Scientist: The target is a UBX domain-containing protein from Methanomicrobia: MGLSDQNLKESKNYRIMIDSEGIGHIRILRRINLRTLMEIFKDLYMELKKNPEKSPHMRIYVSPSIYEEMSDNMKYFHEFAVSCMDGTFELIIIS

The starting binder is a nanobody, numbered sequentially along its chain: QVQLQESGGGLVQPGGSLRLSCAASGSISSLVYIGWYRQAPGKQREQVATIFNGGKIEYADSVKGRFTISRDNAKNTVYLQMNSLKPEDTAVYYCNAFRKSGGGDLEESWGQGTQVTVSS

Predicted complex (target, then binder):
Amino acid sequence: MGLSDQNLKESKNYRIMIDSEGIGHIRILRRINLRTLMEIFKDLYMELKKNPEKSPHMRIYVSPSIYEEMSDNMKYFHEFAVSCMDGTFELIIIS
Amino acid sequence: QVQLQESGGGLVQPGGSLRLSCAASGSISSLVYIGWYRQAPGKQREQVATIFNGGKIEYADSVKGRFTISRDNAKNTVYLQMNSLKPEDTAVYYCNAFRKSGGGDLEESWGQGTQVTVSS
Repeated sequence: MGLSDQNLKESKNYRIMIDSEGIGHIRILRRINLRTLMEIFKDLYMELKKNPEKSPHMRIYVSPSIYEEMSDNMKYFHEFAVSCMDGTFELIIIS
Repeated sequence: QVQLQESGGGLVQPGGSLRLSCAASGSISSLVYIGWYRQAPGKQREQVATIFNGGKIEYADSVKGRFTISRDNAKNTVYLQMNSLKPEDTAVYYCNAFRKSGGGDLEESWGQGTQVTVSS
């Protein structure tokens, strides 16, 4: 598939894109609440589902300090996202 | 697959109270979250209060301590008790729900909204 990288949404708190391989990427730049995190996931998931030939695949990137600020919310979110993605959801902690 | 109908809006003086109701119909056993947004004229829609599956509750900072969200599963209804109302709470309040359906699809539902006006 000859897809190019594409920023889907950008704010001071997060960035969302789909790369040329069709993998969704969520970069968390500042703390956000659980409802916002769930909405980001929903939007990206629904966009990835538009390609019926690929199962959705996502990665979320968060710094250790932001992860700790969000820890209960991130754990809730991670369990939900994994349940949707058949194991192709990856949480990546980057410093 | 989830239909939402809000009620309970109206005109109230500052310091007053209102209780909003959101009656849900359809497949509500698979809800991920249900809650309330509001939108004032000329402003972006904002989160007010949300109940997540498992019982976790999240409030906007501007309403903490004044608003309480609750759910009556027997009636398939979510309530927003709004106390100590301020003119800044004036908005259309929307019920919103999110469910995970069979096959992994994610479905979002919105009610039509109910007007709350807090006027001195």

How does it sit?

Colleague: All structures and outcomes here come from computation, not measurement. The nanobody lies across a largely helical surface. Its Tyr33, Tyr37, Gln47, Thr50 and Asn96 surround target Arg35. CDR2 covers target Leu34 and Tyr76, while CDR3 runs past target Lys42, Tyr45, Phe80 and Cys84.

Scientist: Is it correct that Tyr33Trp with Glu58Ser outperforms the starting design?

Colleague: No, predicted binding is far worse, and the variant has no reliable placement. In CDR1, Tyr33 hydrogen-bonds to target Arg35 and touches Met38; in CDR2, Glu58 hydrogen-bonds to the backbone of target Leu34 and Arg35. Either loss could matter.

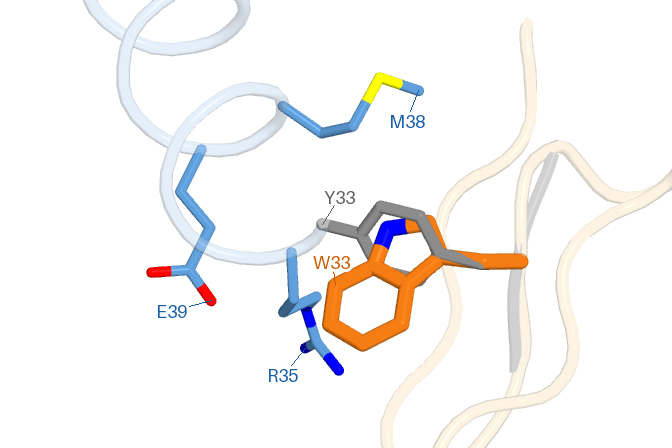
Tyr33Trp overlaid on the earlier pose, with the old side chain gray, the new orange, and target Arg35, Met38 and Glu39 blue. Only one of the repeated predictions is pictured each time, with dashes for its possible hydrogen bonds; the text follows the consensus of the predictions, so the two can differ.

Scientist: How would you characterise Phe52Tyr with Leu106Pro?

Colleague: Predicted binding is impaired. In CDR2, Tyr52 adds a hydrogen bond to the backbone of target Arg35. In CDR3, Pro106 leaves target Phe41 and Lys42 for Met46 and Lys49, and binder Gly104 loses its backbone bond to target Tyr45. Proline may distort the loop, though its effect isn't isolated.

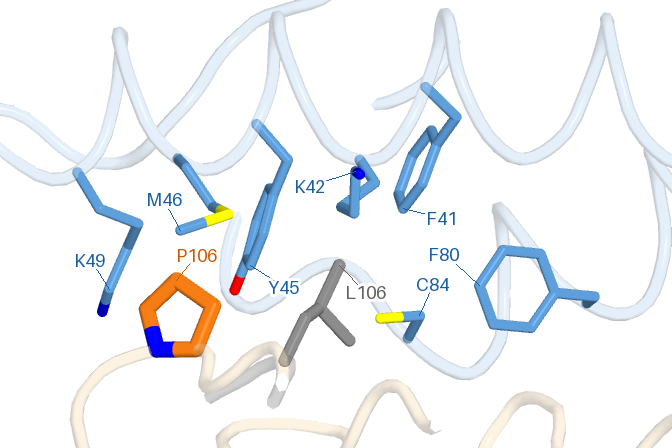
Leu106Pro near target Phe41, Lys42 and Tyr45.

Scientist: Should Lys56Ile with Gly104Arg be avoided?

Colleague: No, it boosts predicted binding and becomes the running best. Ile56 in CDR2 trades a hydrogen bond to target Asn73 for nonpolar contact with Tyr76, still touching Leu34. Arg104 in CDR3 keeps the backbone bond to target Tyr45 and adds a salt bridge to Asp86. Both plausibly suit their surroundings.

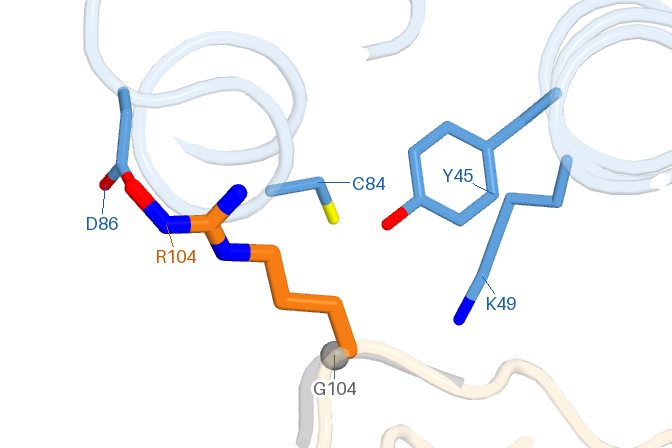
Gly104Arg near target Tyr45 and Asp86.

Scientist: Might Phe98Leu be expected to bind more poorly?

Colleague: No, it should bind better, and it is carried forward. This CDR3 residue gives up target Met38 and Phe80, keeping only Lys42. However, binder Leu106 now reaches target Phe80, and binder Arg104 bonds to the backbone of target Ser83. Removing the ring may let the loop settle.

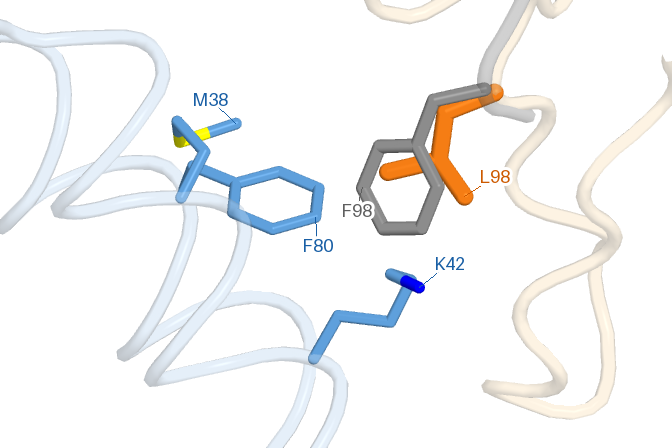
Phe98Leu near target Met38, Lys42 and Phe80.

Scientist: Is binding better after Tyr33Ser with Gly103Arg, or not?

Colleague: Not better; it's predicted to be far worse. Serine loses target Met38 and hardly reaches Arg35, and binder Tyr37 loses its bond to target Glu39. In CDR3, Arg103 only brushes target Cys84, as glycine did Lys49, apparently offering little compensation.

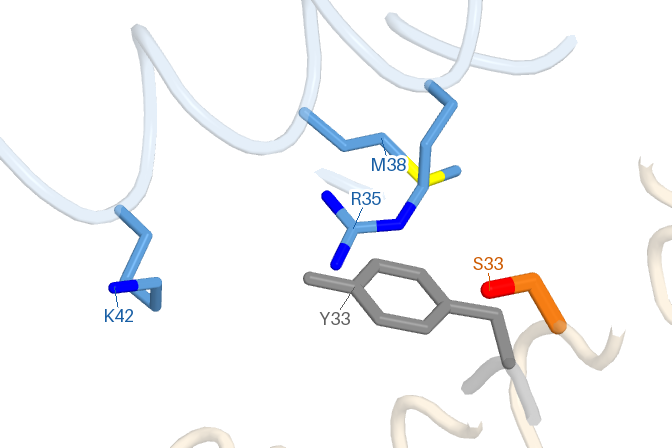
Tyr33Ser near target Arg35 and Met38.

Scientist: Does Ile56Leu with Leu106Tyr outperform the running best?

Colleague: No, it falls far behind in the predictions, with no dependable pose. Leu106 fits among target Phe41, Lys42, Tyr45 and Phe80, where tyrosine may be too large. Altered branching at binder position 56 could also contribute.

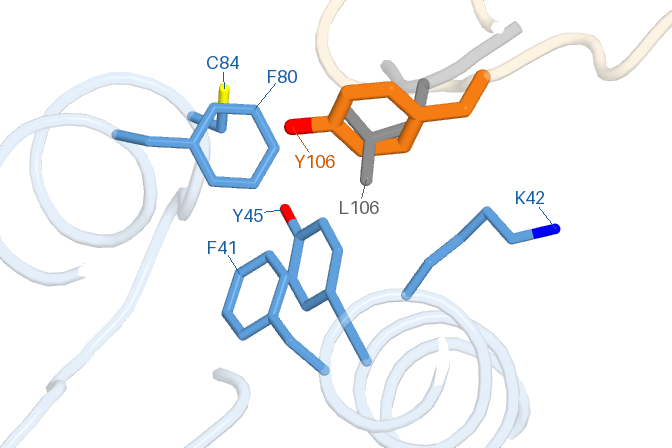
Leu106Tyr near target Phe41, Tyr45 and Phe80.

Scientist: Characterise the outcome of Thr50Ala with Leu98Ile.

Colleague: Predicted binding is greatly impaired. Thr50's light touch on target Arg35 disappears, and Ile98 leaves target Lys42, only grazing Arg35, Met38 and Glu39. Binder Glu108 ends up near target Glu39, where the like charges probably repel.

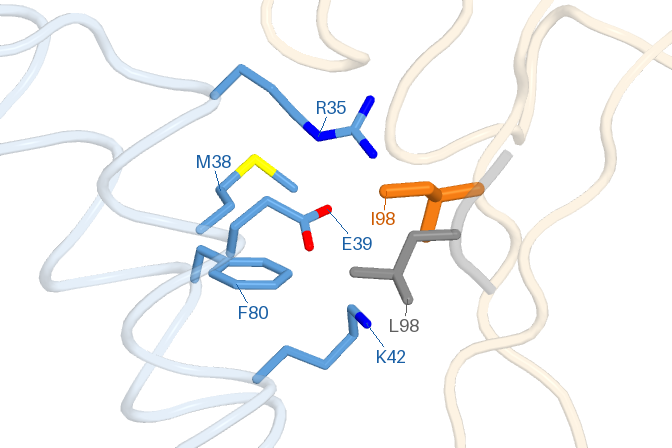
Leu98Ile near target Met38, Glu39 and Lys42.

Scientist: Should Phe52Arg with Leu106Phe be avoided?

Colleague: Yes, predicted binding drops steeply and the placement becomes uncertain. Phe52 lies against target Leu34, Arg35 and Tyr76, so arginine would bring positive charge beside positive charge. A ring at binder position 106 may also crowd its site.

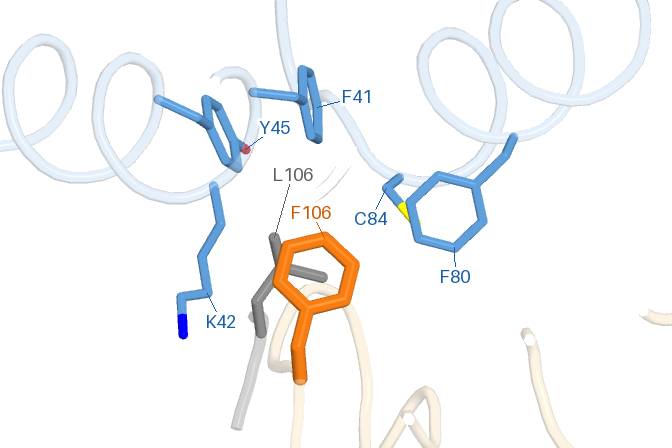
Leu106Phe near target Phe41, Tyr45 and Phe80.

Scientist: Might Lys100Leu with Glu108Thr bind more poorly?

Colleague: No, better binding is expected, and both CDR3 changes join the running best. Leu100 lets go of target Ser83 but keeps Cys84, a good partner for a nonpolar side chain. Thr108 replaces a salt bridge to target Lys42 with a hydrogen bond. Binder Tyr33 regains a bond to target Arg35. The credit can't be divided.

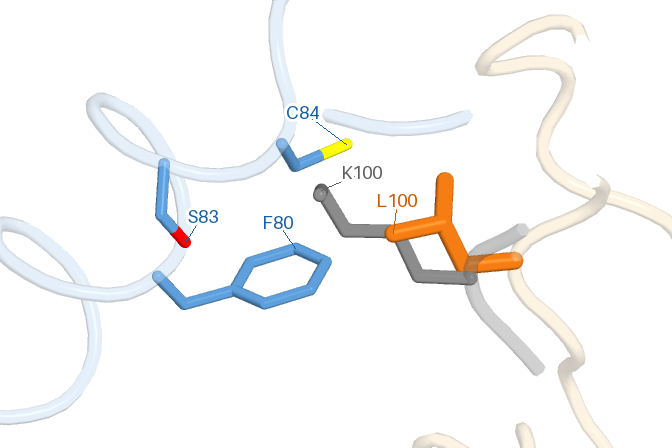
Lys100Leu near target Phe80, Ser83 and Cys84.

Scientist: Is binding better after Leu100Glu?

Colleague: No, it's predicted to be much worse. Glutamate still touches target Cys84, so contacts alone don't explain this. Holding a charge against that nonpolar surface may be costly.

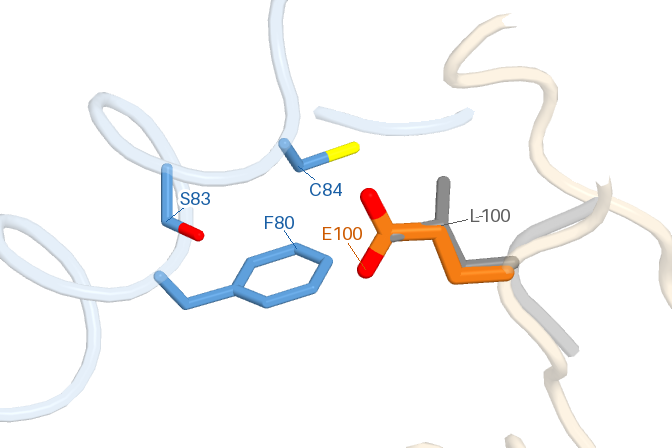
Leu100Glu near target Phe80 and Cys84.

Scientist: Is it fair to say Arg104Gly outperforms the running best?

Colleague: No, it's predicted to underperform. Hydrogen bonds to target Tyr45 and the Met85 backbone go, along with the Asp86 contact, and binder Leu106 slips off target Tyr45. This reversal isolates a contribution from arginine, which probably anchors the loop.

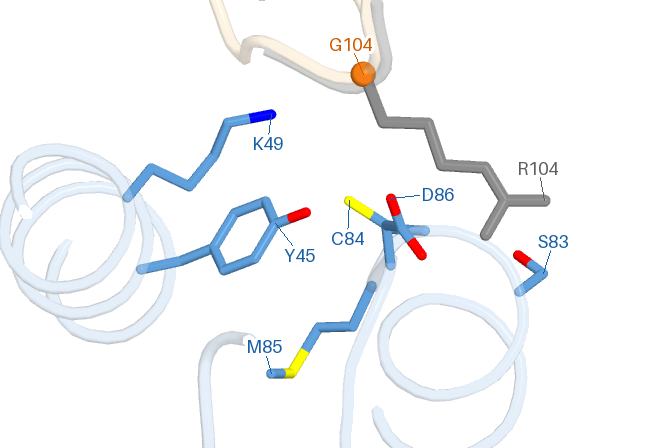
Arg104Gly near target Tyr45, Met85 and Asp86.

Scientist: How would you characterise Val32Arg with Ile56Lys?

Colleague: Predicted binding is severely impaired, with no trustworthy pose. Val32 in CDR1 rests against target Phe80, where a long, charged side chain may not fit. Lys56 was tolerated in the starting design, which points toward Arg32 without proving it.

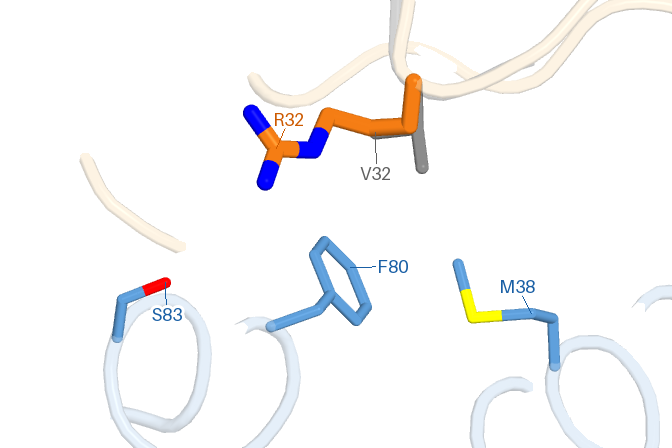
Val32Arg overlaid on the earlier pose, near target Met38 and Phe80.

Scientist: Should Asn96Trp with Thr108Tyr be avoided?

Colleague: Yes, predicted binding falls sharply. Both CDR3 residues swap hydrogen bonds for simple contact, Trp96 with target Arg35 and Tyr108 with target Lys42. Binder Tyr33, Tyr37 and Gln47 also lose hydrogen bonds, suggesting that the added bulk disrupts the polar network.

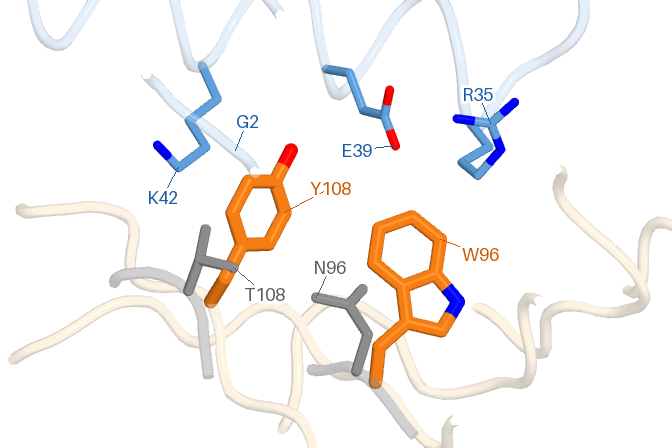
Asn96Trp and Thr108Tyr near target Arg35, Glu39 and Lys42.

Scientist: Might Tyr33Gln be expected to bind more poorly?

Colleague: Yes, far poorer binding is expected. Glutamine loses target Arg35 and only skims Met38, while framework residues Tyr37 and Gln47 lose their bonds to target Glu39, Asn33 and Thr36. Tyrosine's combination of ring and hydroxyl seems to support the whole patch.

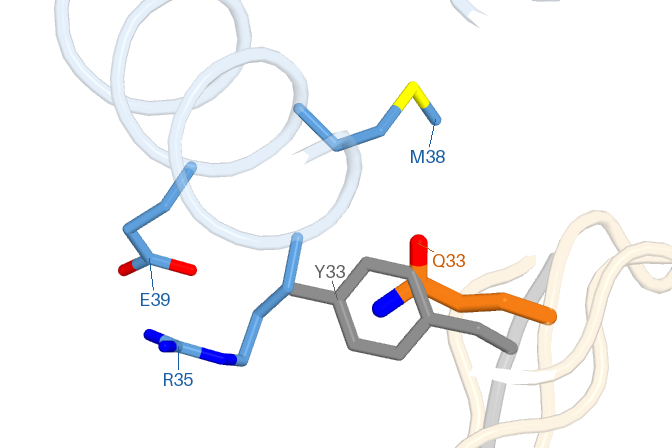
Tyr33Gln near target Arg35, Met38 and Glu39.

Scientist: Is binding better after Tyr33Ser with Thr50Tyr, or not?

Colleague: It's far worse in the predictions. Tyr50 keeps threonine's hydrogen bond to target Arg35 and adds packing, but Ser33 scarcely reaches that arginine and loses target Met38. A tyrosine nearby apparently cannot stand in for Tyr33.

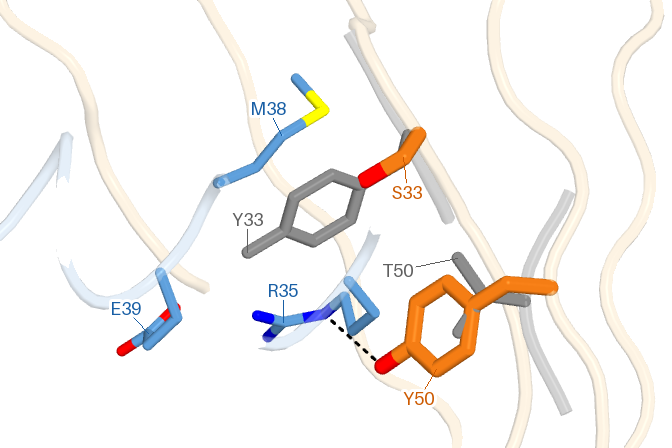
Tyr33Ser and Thr50Tyr near target Arg35 and Met38.

Scientist: Does Glu58Val with Arg104Lys outperform the running best?

Colleague: No, it's predicted to do far worse, and its pose is unreliable. Valine cannot make Glu58's side-chain hydrogen bonds to the target backbone. Lysine keeps the charge but has less reach and hydrogen-bonding capacity than arginine for target Met85 and Asp86. Either could be responsible.

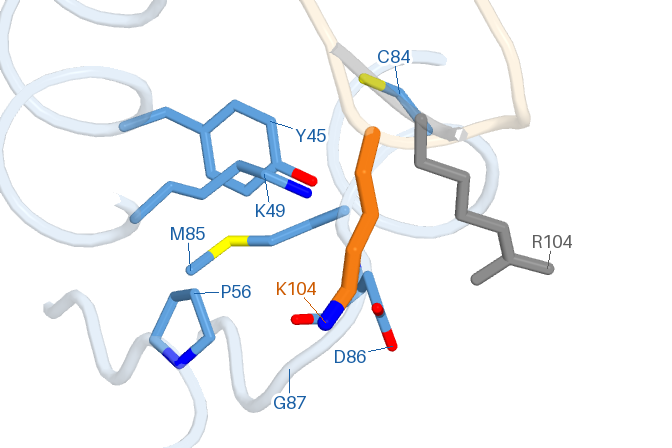
Arg104Lys overlaid on the earlier pose, near target Tyr45, Met85 and Asp86.

Scientist: Characterise the outcome of Leu98Ser with Leu106Ile.

Colleague: Predicted binding is impaired. Ile106 keeps all of leucine's partners, but Ser98 loses target Lys42 and finds no lasting replacement. That makes serine the likelier cause, although isoleucine isn't tried alone.

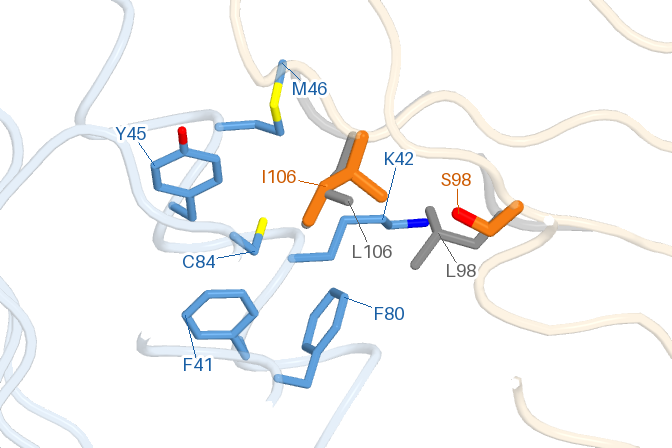
Leu98Ser and Leu106Ile near target Phe41, Lys42 and Phe80.

Scientist: Should Val32Thr with Asn53Lys be avoided?

Colleague: Not necessarily; it's predicted to be about neutral, and the running best stays. Threonine, shaped like valine, still meets target Phe80. Lys53 in CDR2 keeps the bond to target Tyr76, which uses the binder's backbone and so probably depends little on the side chain.

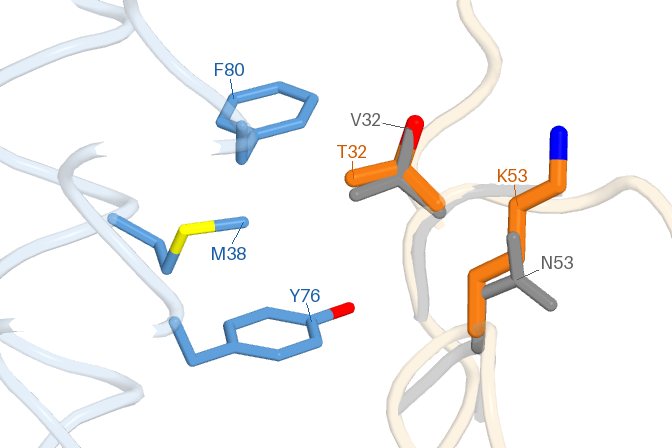
Val32Thr and Asn53Lys near target Tyr76 and Phe80.

Scientist: Might Leu106Thr bind more poorly?

Colleague: Yes, much poorer binding is expected. Threonine keeps only target Cys84, losing Phe41, Lys42, Tyr45 and Phe80. It seems too short and polar to fill this largely aromatic site.

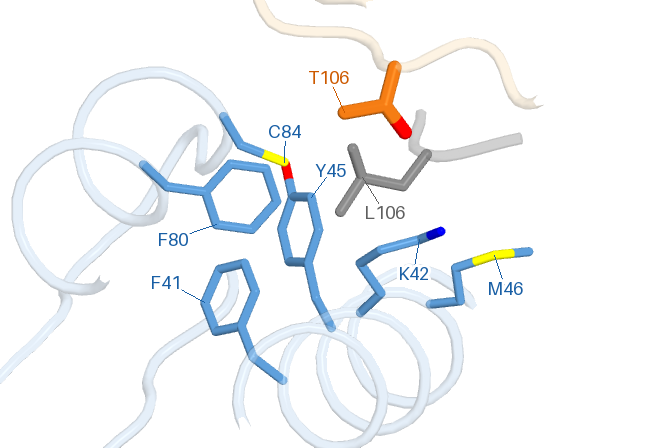
Leu106Thr near target Phe41, Tyr45, Phe80 and Cys84.

Scientist: Which design comes out best overall?

Colleague: The one carrying Lys56Ile, Phe98Leu, Lys100Leu, Gly104Arg and Glu108Thr. It is predicted to bind far better than the start, with a confidently modelled interface: QVQLQESGGGLVQPGGSLRLSCAASGSISSLVYIGWYRQAPGKQREQVATIFNGGIIEYADSVKGRFTISRDNAKNTVYLQMNSLKPEDTAVYYCNALRLSGGRDLETSWGQGTQVTVSS

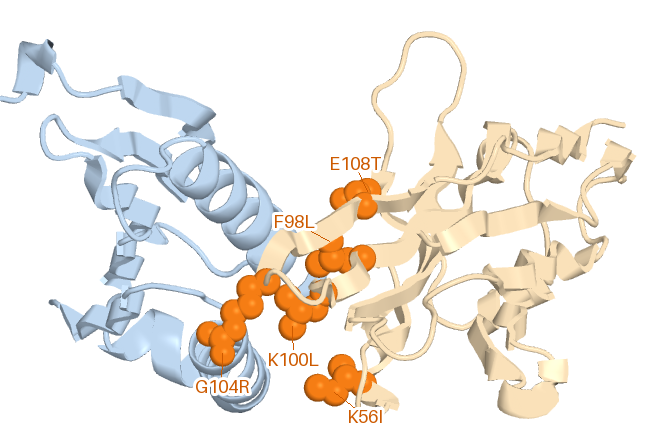
The final complex, with the target pale blue, the binder pale orange and side chains that differ from the start as orange spheres.

Scientist: What does this target want from a binder?

Colleague: The predictions favor a polar network around target Arg35, with binder Tyr33 supported by Tyr37, Gln47, Thr50, Asn96 and Glu58. Beside it, they favor Phe52 and Ile56 covering target Leu34 and Tyr76, and a compact residue at binder position 32 against target Phe80.

In CDR3, they favor leucine at 106 among target Phe41, Tyr45 and Phe80, leucine over phenylalanine at 98, and arginine at 104 reaching target Met85 and Asp86. Leu100 against target Cys84 and Thr108 bonded to target Lys42 are favored as a pair.

They argue against replacing Tyr33, or putting glutamate at 100, glycine at 104 or threonine at 106. Less certainly, because those changes come in pairs, they argue against losing Glu58, arginine at 32 or 52, proline at 106, and large rings at 96, 106 or 108.